Researcher: One arginine stands out at this site, meeting a serine, a valine and a like-charged lysine on the binder. It belongs to the target, a putative bacterial transcriptional regulator, possibly just one domain of it.

The target sequence is: MVETDAFVAISDPNRRYLLEELRRGPKTVNELASGLPISRPAVSQHLKALLDAQLVSVKSEGTRRIYAVDDSGFFHLNLWLDQFWNE

The starting 72-residue minibinder is: SREAKRAEIAALGVKYRRLERQIKALGAQLEAAIEAGDSKRKVRRIRKAYNKKLSQMVKVILRLVKLMLELQ

Folding the sequences together gives this model.
Amino acid sequence: MVETDAFVAISDPNRRYLLEELRRGPKTVNELASGLPISRPAVSQHLKALLDAQLVSVKSEGTRRIYAVDDSGFFHLNLWLDQFWNE
Amino acid sequence: SREAKRAEIAALGVKYRRLERQIKALGAQLEAAIEAGDSKRKVRRIRKAYNKKLSQMVKVILRLVKLMLELQ
């Protein structure tokens, strides 16, 4: 389910780093990869996981792909957090 | 300490819910401005406010998840 995928996606520290960078503004894969000690293909795999969880979006700008935070995935996570807090 | 983390989680939860309400209100304002044909300057101003609040909400969520994982 999308809610489960979003929570799992955020549980990884590399993916949290990527989201922290993207909340500050849209970035390319190259810009994001420069701050992590993992390969560019590994960064792309993390971004795909975030995309699939609807936590980021991607737009083409010329030949570049620009990633940005997507609010829809974060609103779905709110439903999960509400259930967690009502325990 | 665990007590400090629990207190921070509770405070962040309150902040998260306030930010969510503000973001939904700004989203509604943005949609209304576009439908009314308001100036591009006004639409950009509302969009900028929306994005600023979204950035703040993401920061809160990332901190919440990190704290919850540390308490496990």

Modeller: Every structure and every effect on binding I describe is computed, with no experiment behind it. Each design makes one swap in the parent, meaning the best binder so far.

Researcher: The binder's Met68, in its second helix, rests against the target's Leu81 and Phe84. How does glutamate in place of Met68 look for binding?

Modeller: Very poor; predicted binding deteriorates sharply. No reliable bound arrangement emerges, probably because a charge is costly to bury among those hydrophobic side chains.

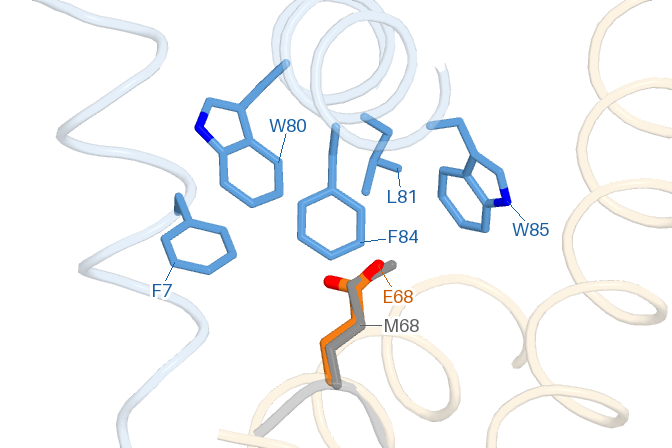
Glutamate (orange) in place of Met68 (gray), laid onto the parent's pose, with the target's Trp80, Leu81 and Phe84 in blue. Here and below, any dashes link polar atoms that lie close in one sampled model; the text counts only contacts that most of the models share.

Researcher: The binder's Glu20, in the first helix, hydrogen-bonds to the target's Asn78. Would asparagine in its place give me a better binder?

Modeller: No, an equivalent one is predicted. Asparagine only grazes Asn78, and the binder's Met57 loses the target's Phe75, so that hydrogen bond seems to add little.

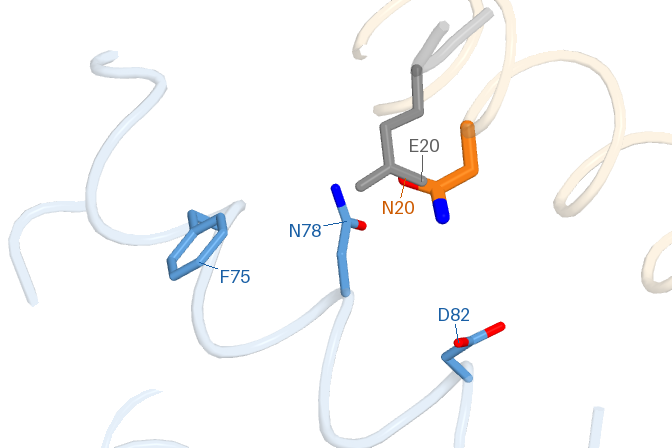
Asparagine in place of the binder's Glu20, with the target's Phe75, Asn78 and Asp82.

Researcher: Tyr50, in the binder's second helix, hydrogen-bonds to the target's Asp71. With aspartate in its place, is the design stronger or weaker than the parent?

Modeller: Much weaker, by prediction, with no dependable pose. The likely cause is trading a hydrogen-bond donor for an acid that faces another acid.

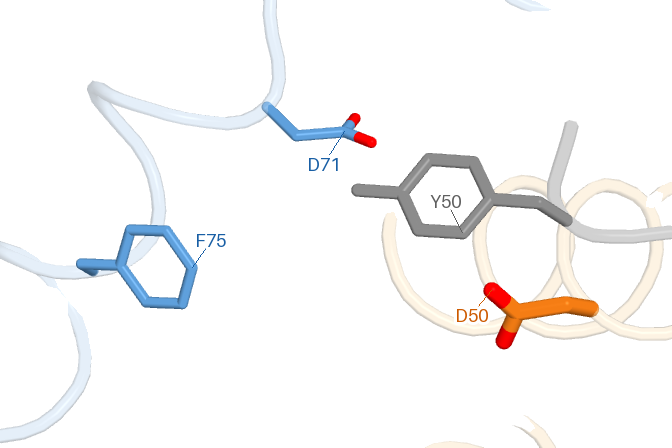
Aspartate in place of Tyr50, with the target's Asp71 and Phe75.

Researcher: The binder's Val58 sits against the target's Phe74 and that arginine, Arg23. How is binding affected by tyrosine in place of Val58?

Modeller: Very negatively, in the prediction. The binder's placement becomes uncertain, which suggests the ring is too large for the space.

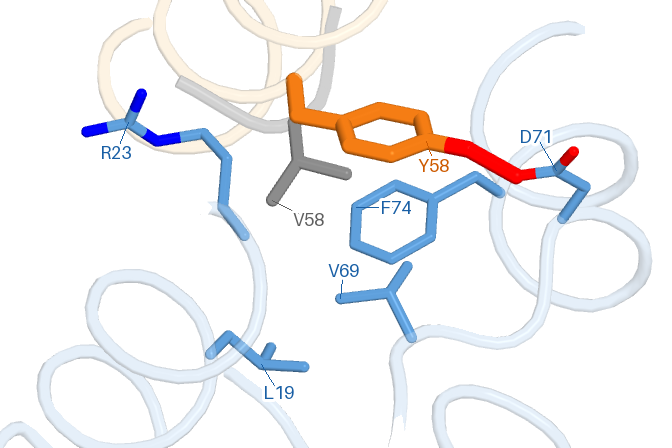
Tyrosine in place of Val58, with the target's Leu19, Arg23 and Phe74.

Researcher: How does glutamate in place of that same Val58 look?

Modeller: Poor; modelled binding falls steeply, again without a trustworthy pose. Glutamate could in principle pair with Arg23, but would put a charge beside Phe74. Both swaps point to a need for something compact and nonpolar.

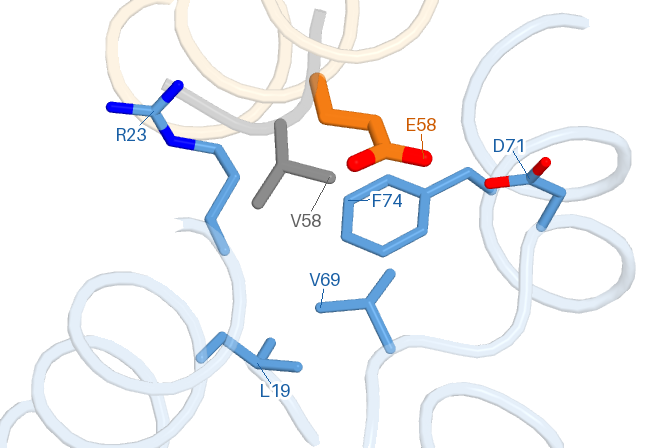
Glutamate in place of Val58, with the target's Arg23, Asp71 and Phe74.

Researcher: The binder's Ser55 lies against the target's Arg23, hydrogen-bonding to its backbone and side chain. Would phenylalanine in place of Ser55 give me a better binder?

Modeller: No, a far worse one is expected, and it finds no convincing position. Phenylalanine's side chain can make neither bond, and its bulk probably crowds the arginine.

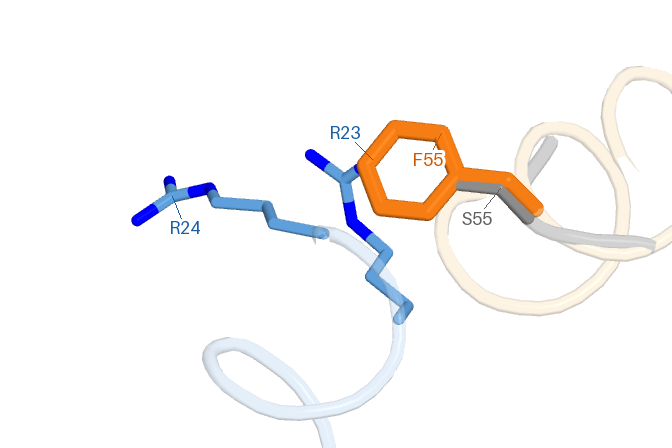
Phenylalanine in place of Ser55, laid onto the parent's pose, with the target's Arg23 and Arg24.

Researcher: Ile23, in the binder's first helix, touches the target's Phe75. Is the design with threonine in its place stronger or weaker?

Modeller: Much stronger in predicted binding, and it becomes the parent. Threonine still touches Phe75. The binder's Tyr16 moves its hydrogen bond from the target's Asn78 to the backbone of the target's Phe74, a residue the binder's Met57 now also reaches. A smaller side chain may let the helices settle differently.

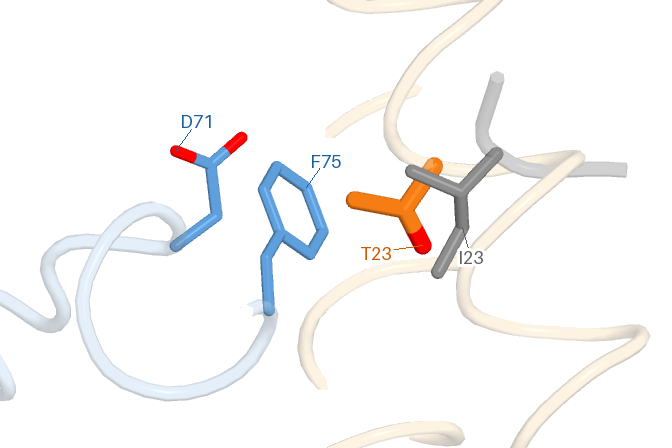
Threonine in place of Ile23, with the target's Asp71 and Phe75.

Researcher: Leu69, near the binder's end, contacts the target's Ser11. How is binding affected by valine in place of Leu69?

Modeller: Positively, as modelled, so valine joins Thr23 in the parent. It keeps the Ser11 contact, and the binder's Lys66 now meets the target's Arg16. Perhaps a shorter side chain fits more easily here.

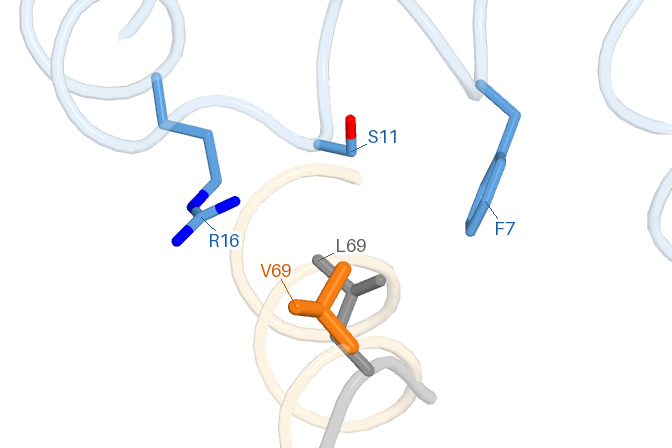
Valine in place of Leu69, with the target's Phe7, Ser11 and Arg16.

Researcher: In this parent, Lys24 leans on the target's Phe75. How does methionine in place of Lys24 look?

Modeller: Unremarkable, with predicted binding about unchanged, so lysine stays. Methionine also leans on Phe75. The binder's Tyr16 gains a hydrogen bond to the backbone of the target's Asn78, while its Leu54, Met57 and Ile61 lose some packing; these may cancel.

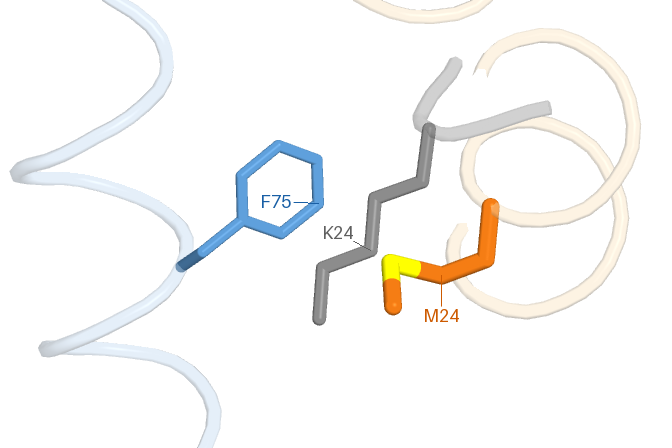
Methionine in place of Lys24, with the target's Phe75.

Researcher: The binder's Met57 lies across the target's Phe74 and Phe75. Would isoleucine in place of Met57 give me a better binder?

Modeller: No, a worse one is predicted. Isoleucine only brushes Phe75, and the binder's Lys24 loses that ring. A branched, shorter chain apparently lacks methionine's reach.

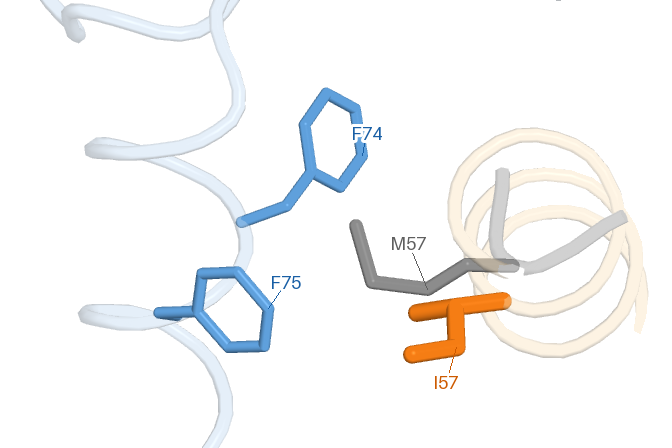
Isoleucine in place of Met57, with the target's Phe74 and Phe75.

Researcher: The binder's Leu54 nestles against the target's Val69 and Asp71. Does proline in place of Leu54 make binding stronger or weaker?

Modeller: Far weaker, as computed, with no well-defined complex. Proline lacks the backbone hydrogen a helix needs, so it probably distorts the second helix as well as removing leucine's packing.

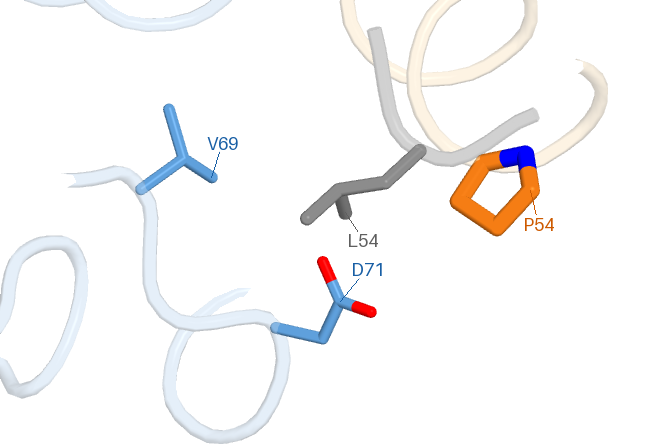
Proline in place of Leu54, with the target's Val69 and Asp71.

Researcher: Back at the target's Phe74 and Phe75, how is binding affected by aspartate in place of Met57?

Modeller: Negatively, with a large predicted loss. Aspartate holds no lasting contact, the binder's Tyr16 switches back to the target's Asn78, and its Ile61 leaves the target's Leu77. Short and charged seems to suit these rings even less than short and nonpolar.

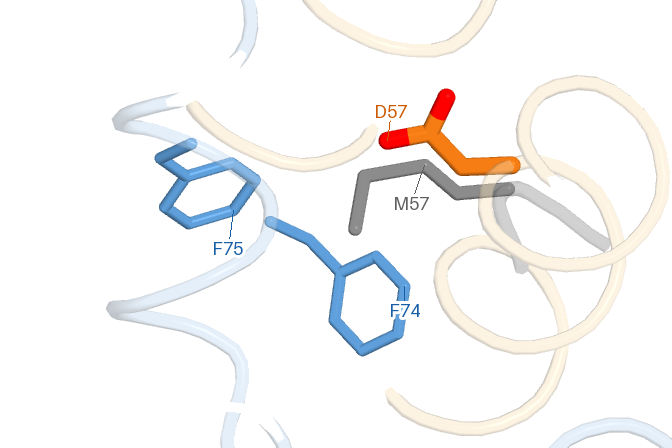
Aspartate in place of Met57, with the target's Phe74 and Phe75.

Researcher: The binder's Leu62 fits among the target's Arg16, Leu19 and Glu20. How does glutamine in place of Leu62 look?

Modeller: Poor; expected binding deteriorates greatly, and the pose is unreliable. Despite the charged neighbours, leucine probably covers a nonpolar surface formed by their carbon stems and Leu19, which an amide would suit badly.

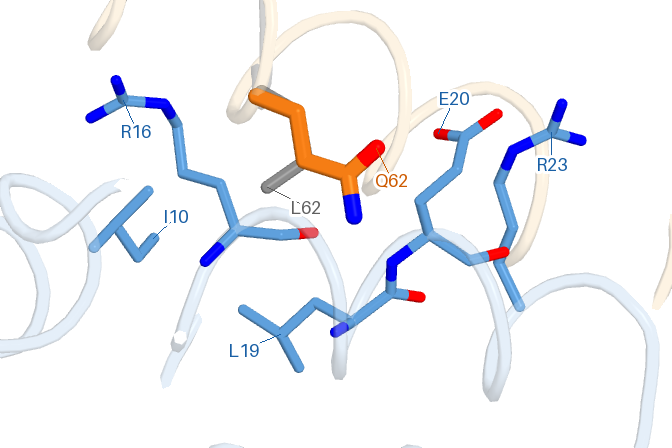
Glutamine in place of Leu62, laid onto the parent's pose, with the target's Ile10, Arg16, Leu19 and Glu20.

Researcher: The binder's Lys59 touches the target's Arg23, positive beside positive. Would tryptophan in place of Lys59 give me a better binder?

Modeller: No, a worse one, by prediction. Tryptophan still touches Arg23 and removes the like-charge pairing, so the contacts don't explain the loss.

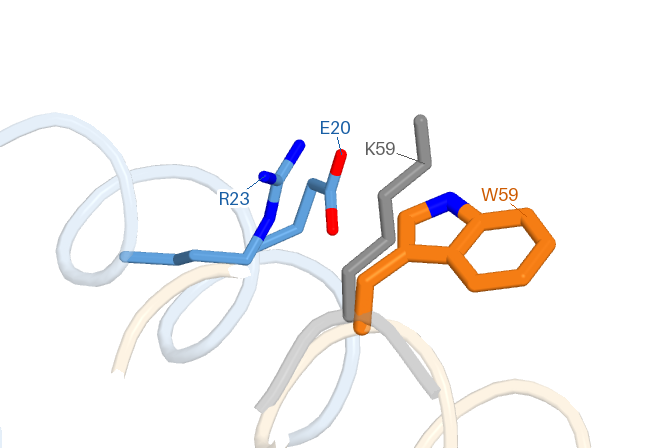
Tryptophan in place of Lys59, with the target's Glu20 and Arg23.

Researcher: The binder's Tyr16 hydrogen-bonds to the target's Phe74 backbone and rests on its Leu81. With asparagine in place of Tyr16, is the design stronger or weaker?

Modeller: Stronger, as predicted, and this is the new parent. Asparagine hydrogen-bonds to the target's Asn78. The binder's Leu62 gains the target's Ile10, though Met57 and Ile61 lose the target's Phe74 and Leu77 respectively. A small polar group may sit more comfortably by Asn78.

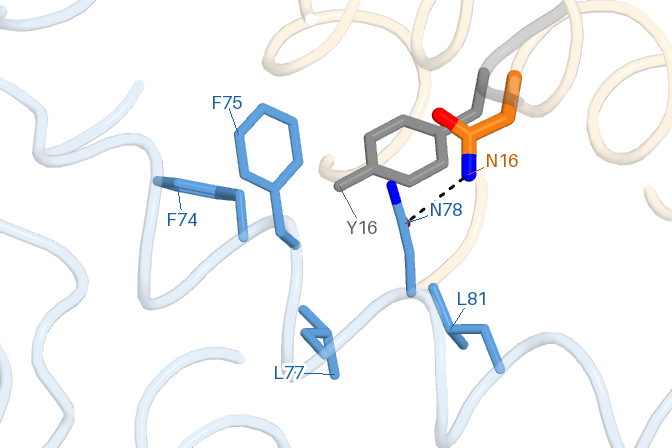
Asparagine in place of Tyr16, with the target's Phe74, Asn78 and Leu81.

Researcher: Lys24 still meets the target's Phe75 in this parent. How is binding affected by methionine in its place now?

Modeller: It isn't, really, in the prediction, so lysine stays. Methionine keeps Phe75, while the binder's Leu54 and Ser55 lose some packing. Either long side chain seems able to cover the ring.

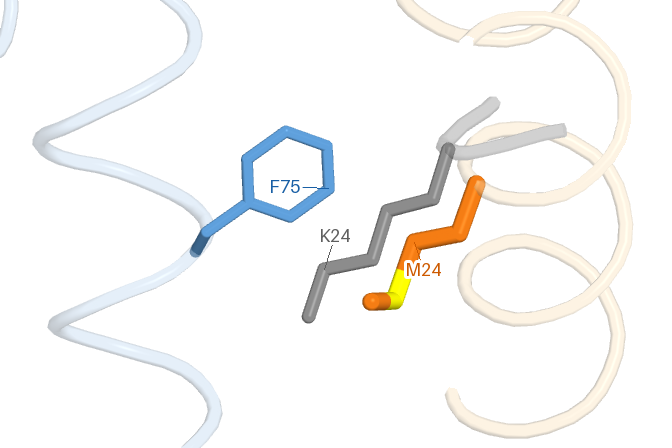
Methionine in place of Lys24, beside the target's Phe75.

Researcher: Ile9, early in the binder's first helix, contacts the target's Trp85. How does methionine in place of Ile9 look?

Modeller: Unremarkable; modelled binding holds level and the parent stands. Methionine makes the same contact, so either hydrophobic residue appears adequate.

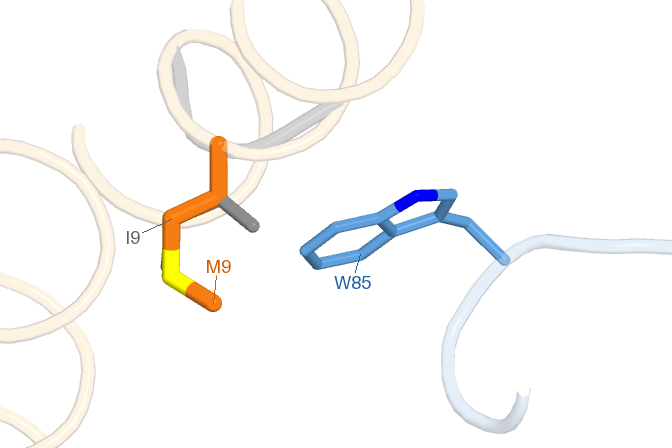
Methionine in place of Ile9, with the target's Trp85.

Researcher: The binder's Val69 sits on the target's Ser11. Would asparagine in its place give me a better binder?

Modeller: No, a comparable one is expected, and valine stays. Asparagine keeps the contact and hydrogen-bonds to Ser11's side chain and backbone, but that may only repay the bonds it gives up with water.

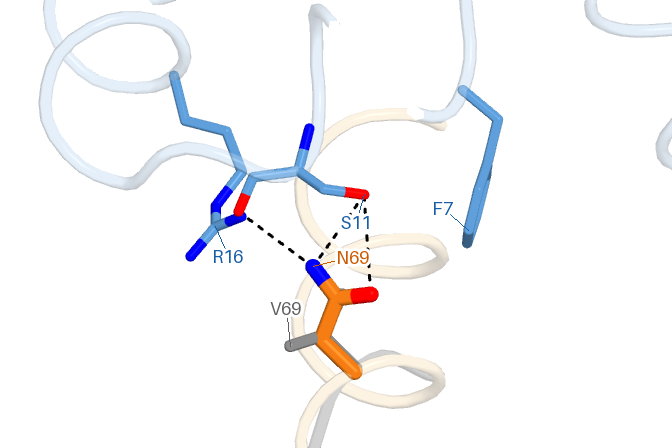
Asparagine in place of the binder's Val69, with the target's Phe7, Ser11 and Arg16.

Researcher: The binder's Lys66 now only skims the target's Arg16. Does glutamate in place of Lys66 make binding stronger or weaker?

Modeller: Neither; it is predicted about on par with the parent. Glutamate also hardly reaches Arg16, so the opposite charges probably engage too loosely to matter.

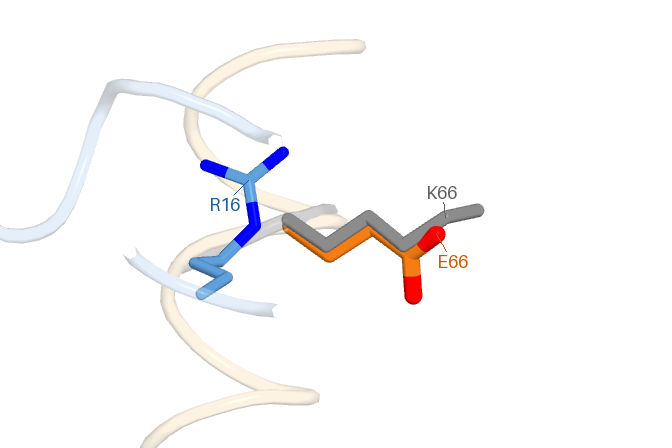
Glutamate in place of Lys66, with the target's Arg16.

Researcher: Which design comes out best overall?

Modeller: The one with asparagine in place of Tyr16, threonine in place of Ile23 and valine in place of Leu69. Its predicted binding is far better than the starting design's, and its interface is modelled with confidence.

Its sequence is: SREAKRAEIAALGVKNRRLERQTKALGAQLEAAIEAGDSKRKVRRIRKAYNKKLSQMVKVILRLVKLMVELQ

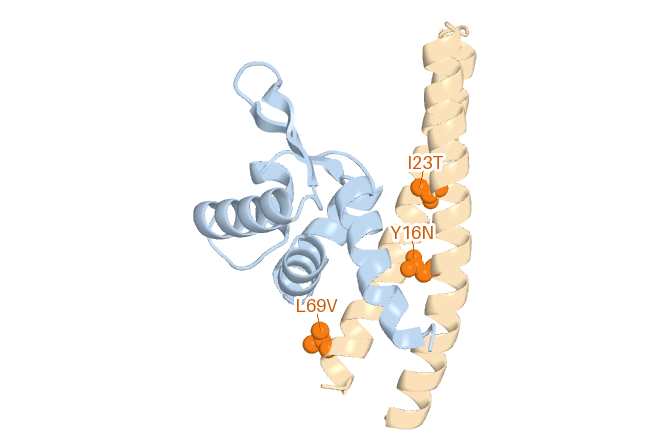
The whole final complex, with the target pale blue, the binder pale orange and the side chains that differ from the start as orange spheres.

Researcher: So what does this target want from a binder?

Modeller: The predictions favor an unbroken second helix with a largely nonpolar face. That means compact Val58 against the target's Arg23 and Phe74, long Met57 reaching its Phe75, Leu62 by its Ile10 and Leu19, Met68 by its Trp80, Leu81 and Phe84, and Leu54 by its Val69. They also favor keeping the binder's hydrogen bonds from Tyr50 to the target's Asp71 and from small Ser55 to its Arg23.

Elsewhere on the binder they favor modest size: asparagine at 16, threonine at 23, and valine or asparagine at 69. Positions 9, 20, 24 and 66 tolerate the alternatives tried. They argue against acids at 50, 57, 58 or 68, aromatic bulk at 55, 58 or 59, isoleucine at 57, glutamine at 62 and proline at 54. An added hydrogen bond or a better charge match does not by itself ensure stronger predicted binding.